Scientist: The target is a putative sterol carrier protein from Rhodobacterales, possibly just one domain of it: MCIIGAVHGMSNILQNFIEVLDPRVRGVLRGTAKLILEGEGTVMMDADGARLGDGEADVILKASETVFRAIMDGSQNPVMAYMNGKLKLEGSPQRALKVSAILTGK

The starting nanobody, numbered sequentially along its chain, is: QVQLVESGGGLVQPGGSLRLSCAASGFTFSRYSMNWYRQVPGQGLEWVTSIFSQGFTLYADSVKGRFTVSRDNPKSTVSLQMNSLKPEDTGVYYCMADDLYRDDDEHWGQGTQVTVSS

Structure prediction before any mutation:
Amino acid sequence: MCIIGAVHGMSNILQNFIEVLDPRVRGVLRGTAKLILEGEGTVMMDADGARLGDGEADVILKASETVFRAIMDGSQNPVMAYMNGKLKLEGSPQRALKVSAILTGK
Amino acid sequence: QVQLVESGGGLVQPGGSLRLSCAASGFTFSRYSMNWYRQVPGQGLEWVTSIFSQGFTLYADSVKGRFTVSRDNPKSTVSLQMNSLKPEDTGVYYCMADDLYRDDDEHWGQGTQVTVSS
Repeated sequence: MCIIGAVHGMSNILQNFIEVLDPRVRGVLRGTAKLILEGEGTVMMDADGARLGDGEADVILKASETVFRAIMDGSQNPVMAYMNGKLKLEGSPQRALKVSAILTGK
Repeated sequence: QVQLVESGGGLVQPGGSLRLSCAASGFTFSRYSMNWYRQVPGQGLEWVTSIFSQGFTLYADSVKGRFTVSRDNPKSTVSLQMNSLKPEDTGVYYCMADDLYRDDDEHWGQGTQVTVSS
């Protein structure tokens, strides 16, 4: 019926990330984190969940969609991704790696 | 019951060295990341260094090149070699064990005092 198909190419990726990450960070994440998907956009996260946005954050995680999906499904260890340059972090490195591990949902 | 016990603190002159140790028990040491934090007078708690279960290390910019963290998994110990110490390194040093995948699982020692003064 009503269709936002032409708009949602980029927003489908970000919206899918929000749908996956919202339950994983809600009530769990302390402070504010920003997830930057290279070439796609940003997701903001805090204890109230995940949402579209691009604001100030305590921790910033930056990687490709592929790397983030691998972290989220458990096939990519986030510490190894950081070590290999696939995941970039801003903020306290210890805190940022903890946030990255929370994204796995374990 | 989980325990982390720091040792090796003391009074040292600027330019000197100390080696801190943290003995751990009550958990599967090799699965945890081990961290050093310090409480510096007049400042909040400051992250100093981490060593992850696979051996990767990270250091705060203020200590890179002077401090070296290491772990001995069979002995369940983590050590911090502190060289070229400065008065601004003075503080209480805490060992912390963190399971990266559990958001409620941080364990802290009671700390050891390091004083760098003439």

Colleague: Every structure and binding outcome here comes from computation, not experiment.

Scientist: The first trial swaps the binder's phenylalanine 52 to tyrosine in CDR2 and aspartate 104 to tyrosine in CDR3. Phe52 rests on target Val79 and Leu97, while Asp104 has no lasting contact. What happens?

Colleague: Predicted binding is stronger, making this the incumbent. Tyr52 keeps the same partners, and Tyr104 lies against target Ala101 and Ile102, hydrogen-bonding to their backbone. That added surface may help, though the swaps aren't separated.

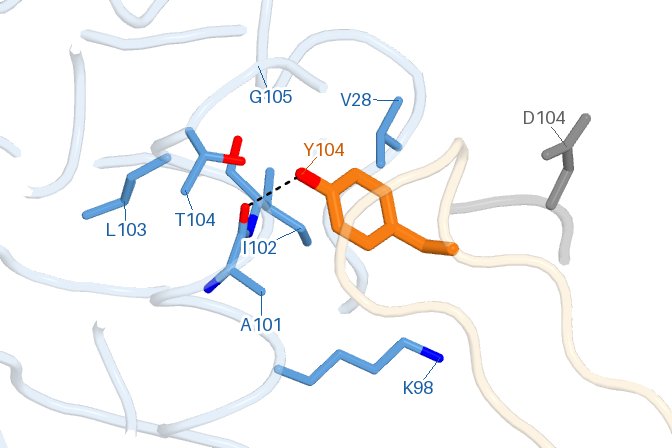
Aspartate 104 to tyrosine near target Ala101 and Ile102, with the old side chain gray, the new one orange and target residues blue. These views use one predicted model apiece and draw its polar contacts as dashes; the description keeps to bonds found in a majority of the models.

Scientist: What about aspartate 103 to proline? This CDR3 residue only grazes target Lys106.

Colleague: The swap is computed to be favorable and is carried forward. Pro103 meets target Lys98 and Ile102, with a backbone hydrogen bond to Lys98. Proline may steady the loop in a useful shape.

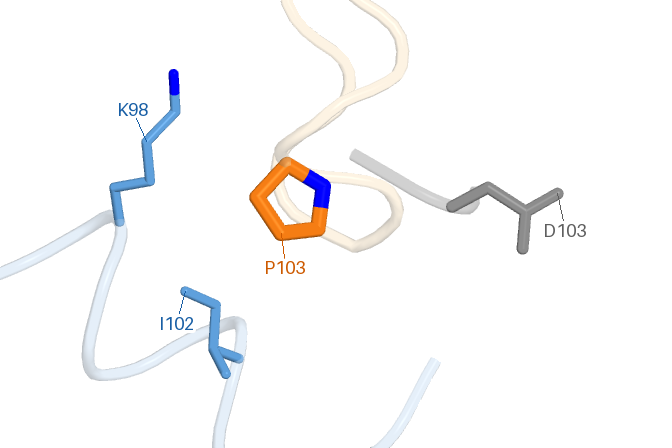
Aspartate 103 to proline, with target Lys98 and Ile102.

Scientist: In CDR3, Leu100 touches target Pro78 and Ala101, and Glu106 forms a salt bridge with target Lys98. Suppose we swap leucine 100 to arginine and glutamate 106 to lysine?

Colleague: Predicted binding is far weaker, and no reliable pose emerges. Both swaps add positive charge near target Lys98, so repulsion is plausible.

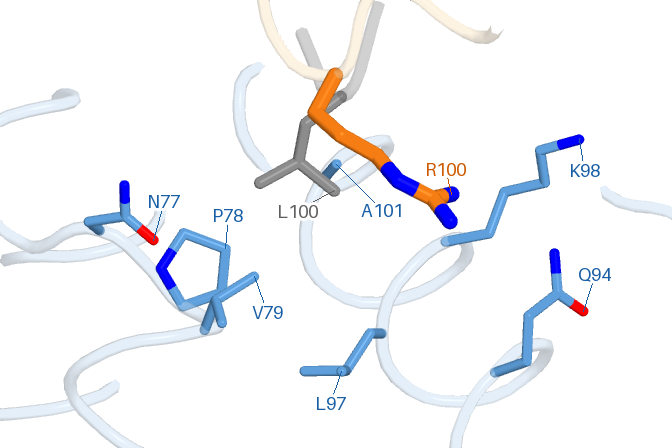
Leucine 100 to arginine, with target Pro78, Lys98 and Ala101.

Scientist: Asp98 in CDR3 also pairs with target Lys98. How does aspartate 98 to arginine fare?

Colleague: It is computed to be highly unfavorable, leaving the binder's placement uncertain. Reversing the charge probably turns an attraction into a repulsion.

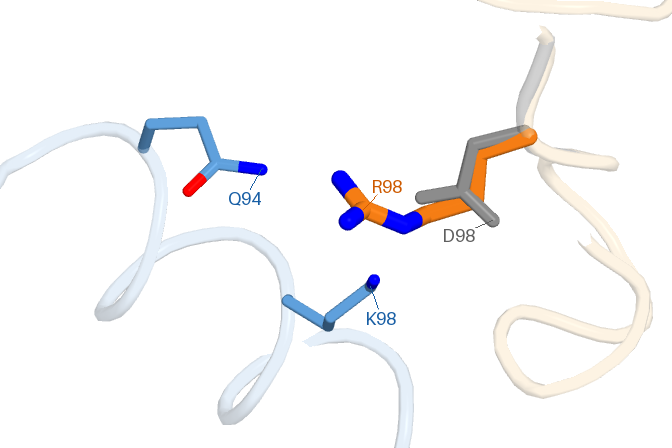
Aspartate 98 to arginine, with target Gln94 and Lys98.

Scientist: And tyrosine 52 to glycine, where the incumbent's ring covers target Val79 and Leu97?

Colleague: Much weaker binding is predicted, without a trustworthy pose. Glycine has no side chain to cover that hydrophobic patch, and it may also loosen CDR2.

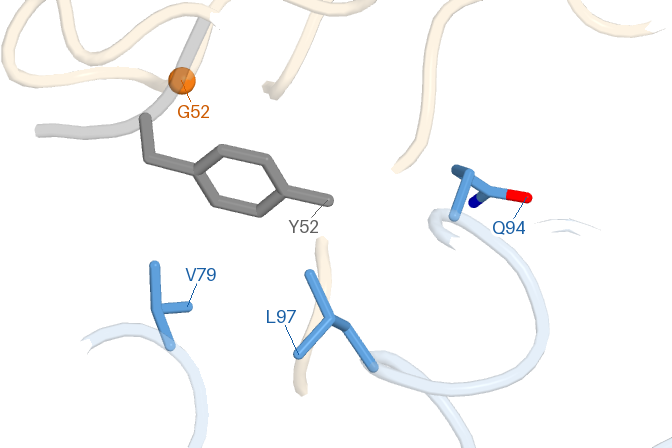
Tyrosine 52 to glycine, with target Val79 and Leu97.

Scientist: Take tyrosine 101 to phenylalanine with tyrosine 104 to aspartate, both in CDR3. Tyr101 contacts target Pro78, Thr104 and Lys106. Tyr104 now touches target Val28, Arg30 and Ile102, and hydrogen-bonds to Val28's backbone.

Colleague: Together they are computed to be very unfavorable. Phe101 retains its partners and adds target Asn77, but Asp104 holds nothing steadily, and binder Pro103 leaves target Lys98. Losing the ring at 104 is the likelier cause, though the missing hydroxyl at 101 could matter.

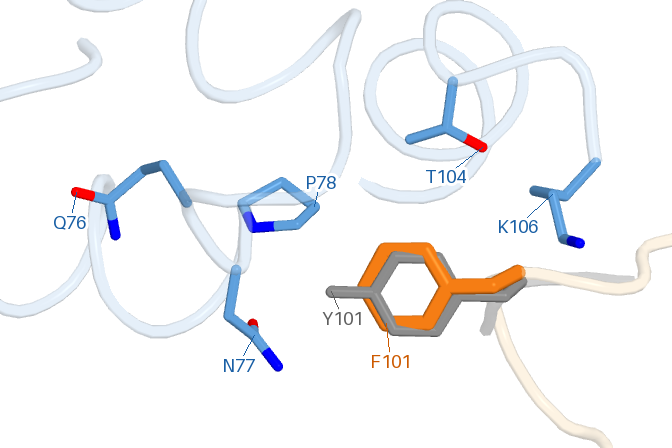
Tyrosine 101 to phenylalanine, with target Asn77, Pro78, Thr104 and Lys106.

Scientist: What of leucine 58 to isoleucine in CDR2, plus leucine 100 to methionine? Leu58 sits on target Pro93, and Leu100 on target Pro78 and Ala101.

Colleague: Predicted binding is essentially unchanged, so the incumbent stays. Ile58 adds target Gln94, and Met100 reaches target Val79, Leu97 and Ala101, while binder Pro103 loses target Lys98. These similar hydrophobic residues seem to trade one set of contacts for another.

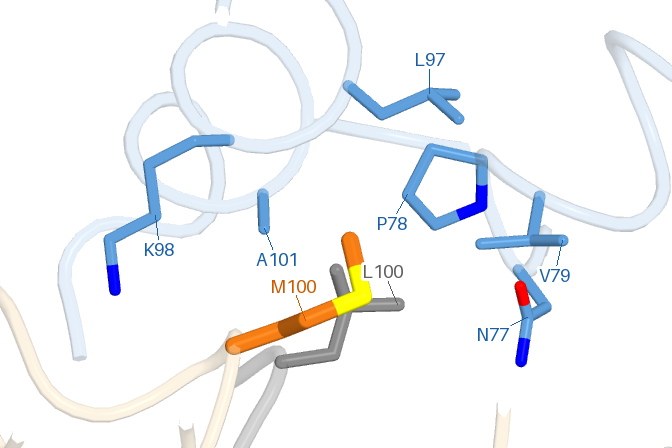
Leucine 100 to methionine, with target Val79, Leu97 and Ala101.

Scientist: Next come phenylalanine 56 to leucine in CDR2 and aspartate 99 to tyrosine in CDR3. Phe56 lies against target Val79, Tyr82 and Met83, and Asp99 has no consistent partner.

Colleague: Stronger binding is predicted, and both join the incumbent. Leu56 covers the same patch. Tyr99 makes a backbone hydrogen bond to target Lys98, which loses its hydrogen bond with binder Pro103 and its salt bridge with binder Glu106. These contacts don't clearly explain the gain.

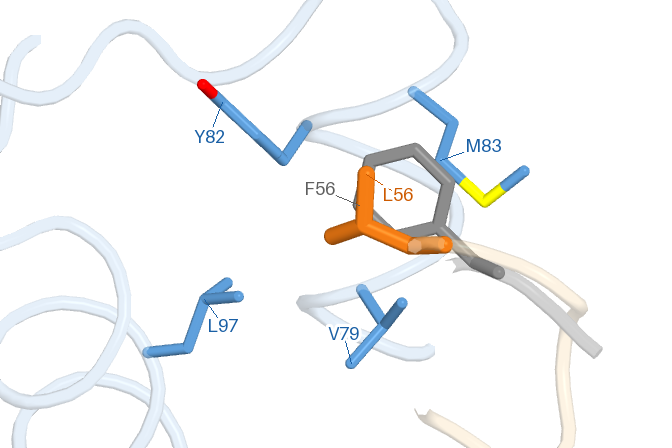
Phenylalanine 56 to leucine, with target Val79, Tyr82 and Met83.

Scientist: Gln54 in CDR2 touches target Asn77, Val79 and Met80. What does glutamine 54 to glutamate do?

Colleague: It is computed to be favorable, giving a new incumbent. Glu54 keeps those contacts and hydrogen-bonds to Asn77, which gives up its bond with binder Tyr101. A carboxylate may be a better acceptor for that amide.

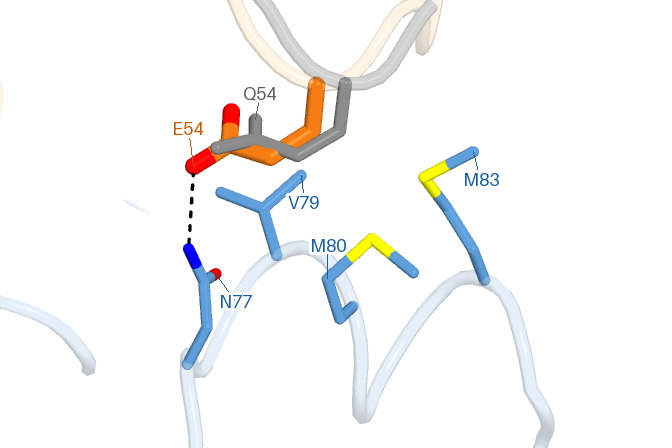
Glutamine 54 to glutamate, with target Asn77, Val79 and Met80.

Scientist: Consider serine 50 to aspartate in CDR2, with leucine 100 to isoleucine. Ser50 just brushes target Gln94. Leu100 now contacts target Lys98 and Ala101, with a backbone hydrogen bond to Lys98.

Colleague: Predicted binding is weaker. The binder docks differently, with Asp50 forming a salt bridge to target Arg30 and Ile100 meeting target Gln94. The new charge pair apparently can't make up for the lost arrangement.

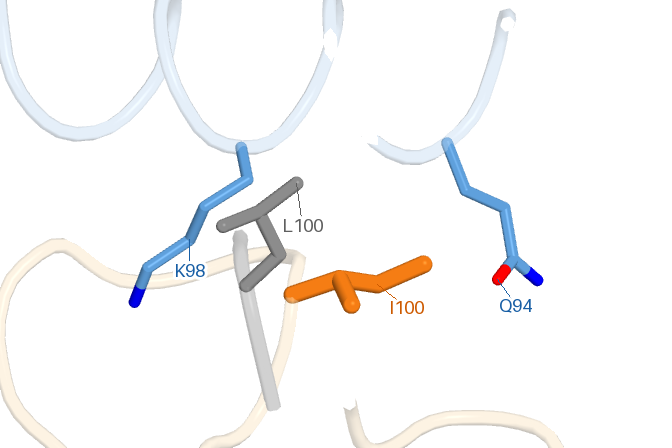
Leucine 100 to isoleucine, with target Gln94 and Lys98.

Scientist: How about serine 50 to tyrosine and tyrosine 52 to glutamine? The incumbent's Ser50 skims target Gln94, and its Tyr52 covers target Val79 and Leu97.

Colleague: That pair is computed to be strongly unfavorable, with no dependable pose. Tyr50 may crowd the interface, while polar Gln52 probably suits the hydrophobic patch poorly.

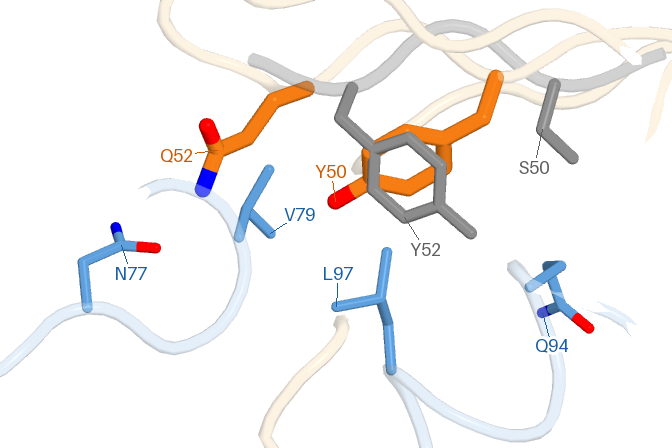
Tyrosine 52 to glutamine and serine 50 to tyrosine, with target Val79, Gln94 and Leu97.

Scientist: And tyrosine 52 to asparagine alone, starting from those same contacts with target Val79 and Leu97?

Colleague: Predicted binding is much weaker, and the pose is unresolved. Together with the glycine result, this suggests the position needs a large, mostly nonpolar side chain.

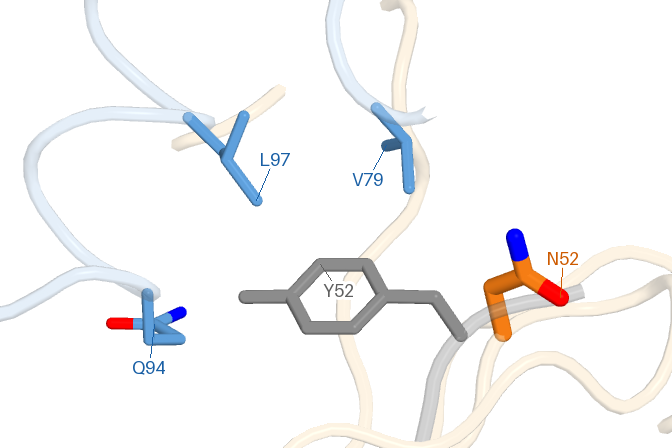
Tyrosine 52 to asparagine, with target Val79 and Leu97.

Scientist: Another trial pairs glutamate 54 to phenylalanine with tyrosine 104 to phenylalanine. Glu54 hydrogen-bonds to target Asn77 and touches Val79 and Met80. Tyr104 now leans on target Arg30 and bonds to its backbone.

Colleague: The prediction is for far weaker binding. Phe54 touches target Asn77 and Val79, and Phe104 target Val28 and Arg30, but both hydrogen bonds vanish. Binder Tyr52 also loses target Leu97, and binder Leu56 loses target Tyr82 and Met83. Either missing polar group could contribute, as could the disturbed packing.

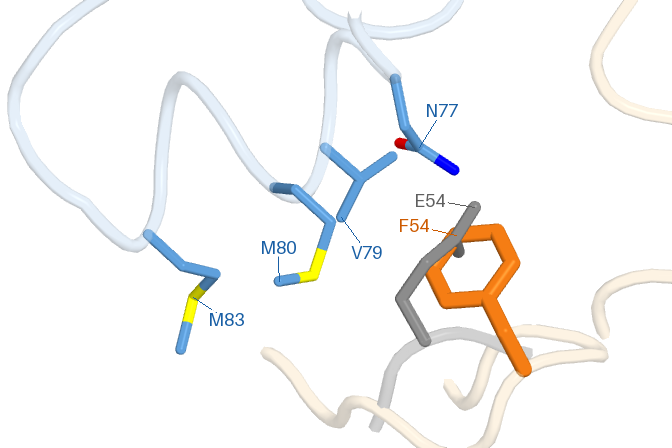
Glutamate 54 to phenylalanine, with target Asn77, Val79 and Met80.

Scientist: What if we swap leucine 56 to phenylalanine and tyrosine 104 to leucine? Leu56 contacts target Val79, Tyr82 and Met83, and Tyr104 holds target Arg30.

Colleague: The combination is computed to be unfavorable. Phe56 keeps the same neighbors, whereas Leu104 finds no stable contact. That points toward position 104, although leucine may also fit better at 56.

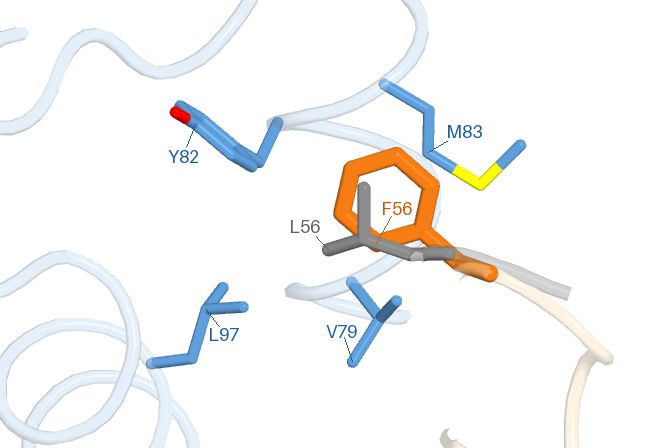
Leucine 56 to phenylalanine, with target Val79, Tyr82 and Met83.

Scientist: Now serine 50 to tyrosine with leucine 58 to tyrosine. Ser50 hardly reaches target Gln94, while Leu58 rests on target Pro93 and Gln94.

Colleague: Binding is predicted to be far weaker, with no credible pose. Two bulky rings may not fit against the start of that target helix.

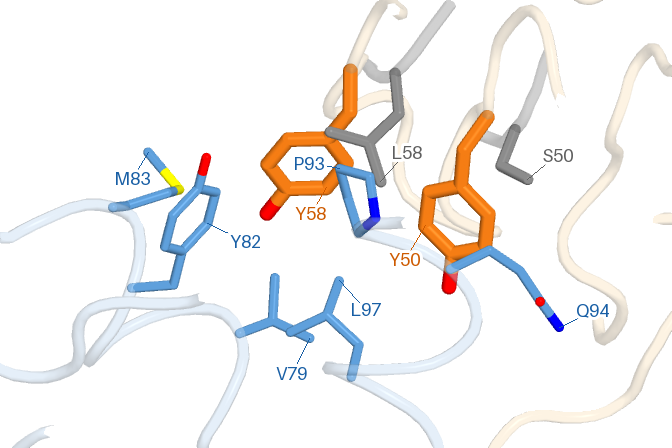
Leucine 58 to tyrosine and serine 50 to tyrosine, with target Pro93 and Gln94.

Scientist: What about serine 50 to phenylalanine and glycine 55 to valine, both in CDR2? Ser50 only grazes target Gln94, and Gly55 target Met83.

Colleague: They are computed to be highly unfavorable. Val55 still scarcely touches Met83. Phe50 reaches target Leu97, but binder Tyr52 loses that contact, and binder Glu54 leaves target Asn77. The ring may displace its neighbor, or valine may strain the loop.

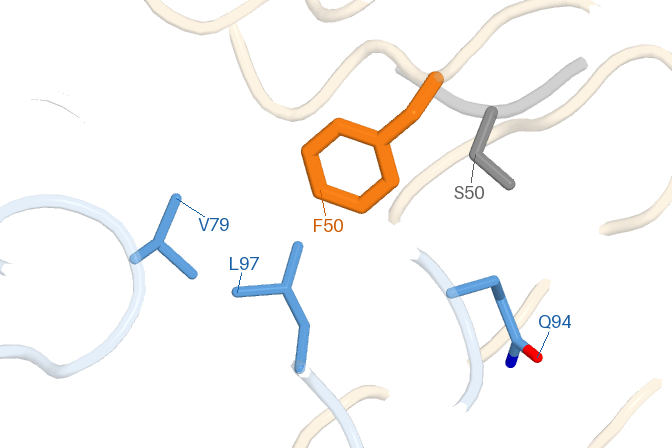
Serine 50 to phenylalanine, with target Val79, Gln94 and Leu97.

Scientist: And leucine 100 to glycine with tyrosine 104 to leucine? Leu100 engages target Lys98 and Ala101, and Tyr104 target Arg30.

Colleague: Predicted binding is much weaker. The pose shifts, Gly100 merely brushes target Ala101, and Leu104 has no lasting partner. Binder Tyr99 loses its bond to target Lys98, and binder Tyr101 leaves target Pro78 and Thr104. CDR3 probably loses too much support, even though its Glu106 regains the salt bridge.

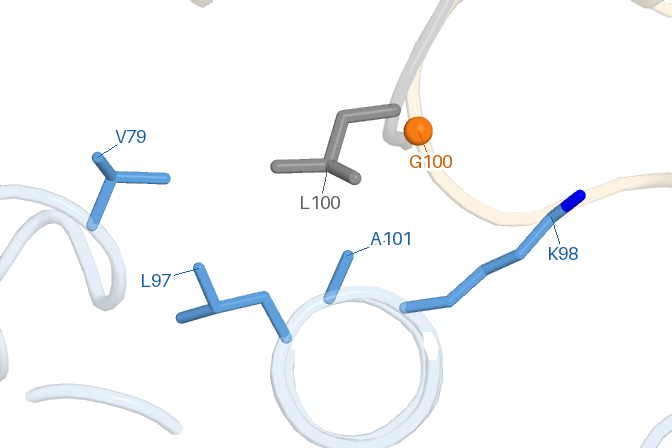
Leucine 100 to glycine, with target Lys98 and Ala101.

Scientist: Which design comes out best overall?

Colleague: The incumbent carrying Tyr52, Glu54, Leu56, Tyr99, Pro103 and Tyr104. Its modelled interface is confident, and its predicted binding is far stronger than the starting nanobody's: QVQLVESGGGLVQPGGSLRLSCAASGFTFSRYSMNWYRQVPGQGLEWVTSIYSEGLTLYADSVKGRFTVSRDNPKSTVSLQMNSLKPEDTGVYYCMADYLYRPYDEHWGQGTQVTVSS

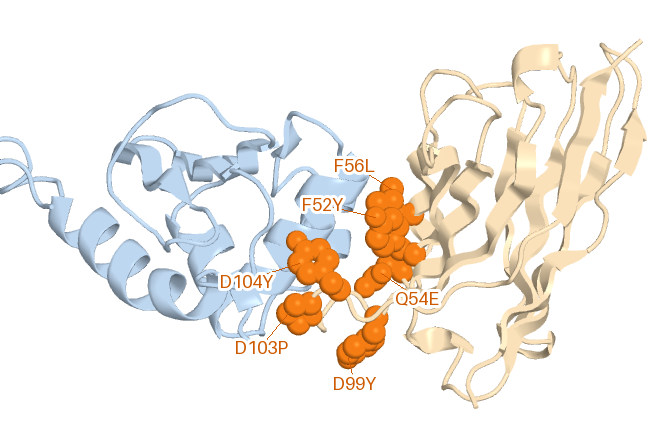
The final complex, with the target pale blue, the binder pale orange and side chains that differ from the start as orange spheres.

Scientist: So what does this target want from a binder?

Colleague: The predictions favor hydrophobic cover for target Val79, Tyr82, Met83 and Leu97, supplied by a ring at binder position 52 and leucine at 56, with glutamate at 54 bonding to target Asn77. Binder Leu58 and framework Tyr37 and Trp47 meet target Gln94.

In CDR3, they favor Asp98 opposite target Lys98, which also hydrogen-bonds to the loop's backbone. They also favor a hydrophobic residue at 100, proline at 103, Tyr101 against target Pro78 and Lys106, and Tyr104 bonding to the target's backbone.

They disfavor positive charge near target Lys98 and small or polar replacements at binder position 52. Enlarging binder Ser50 or replacing Tyr104 also looks risky, although those swaps are only seen in pairs.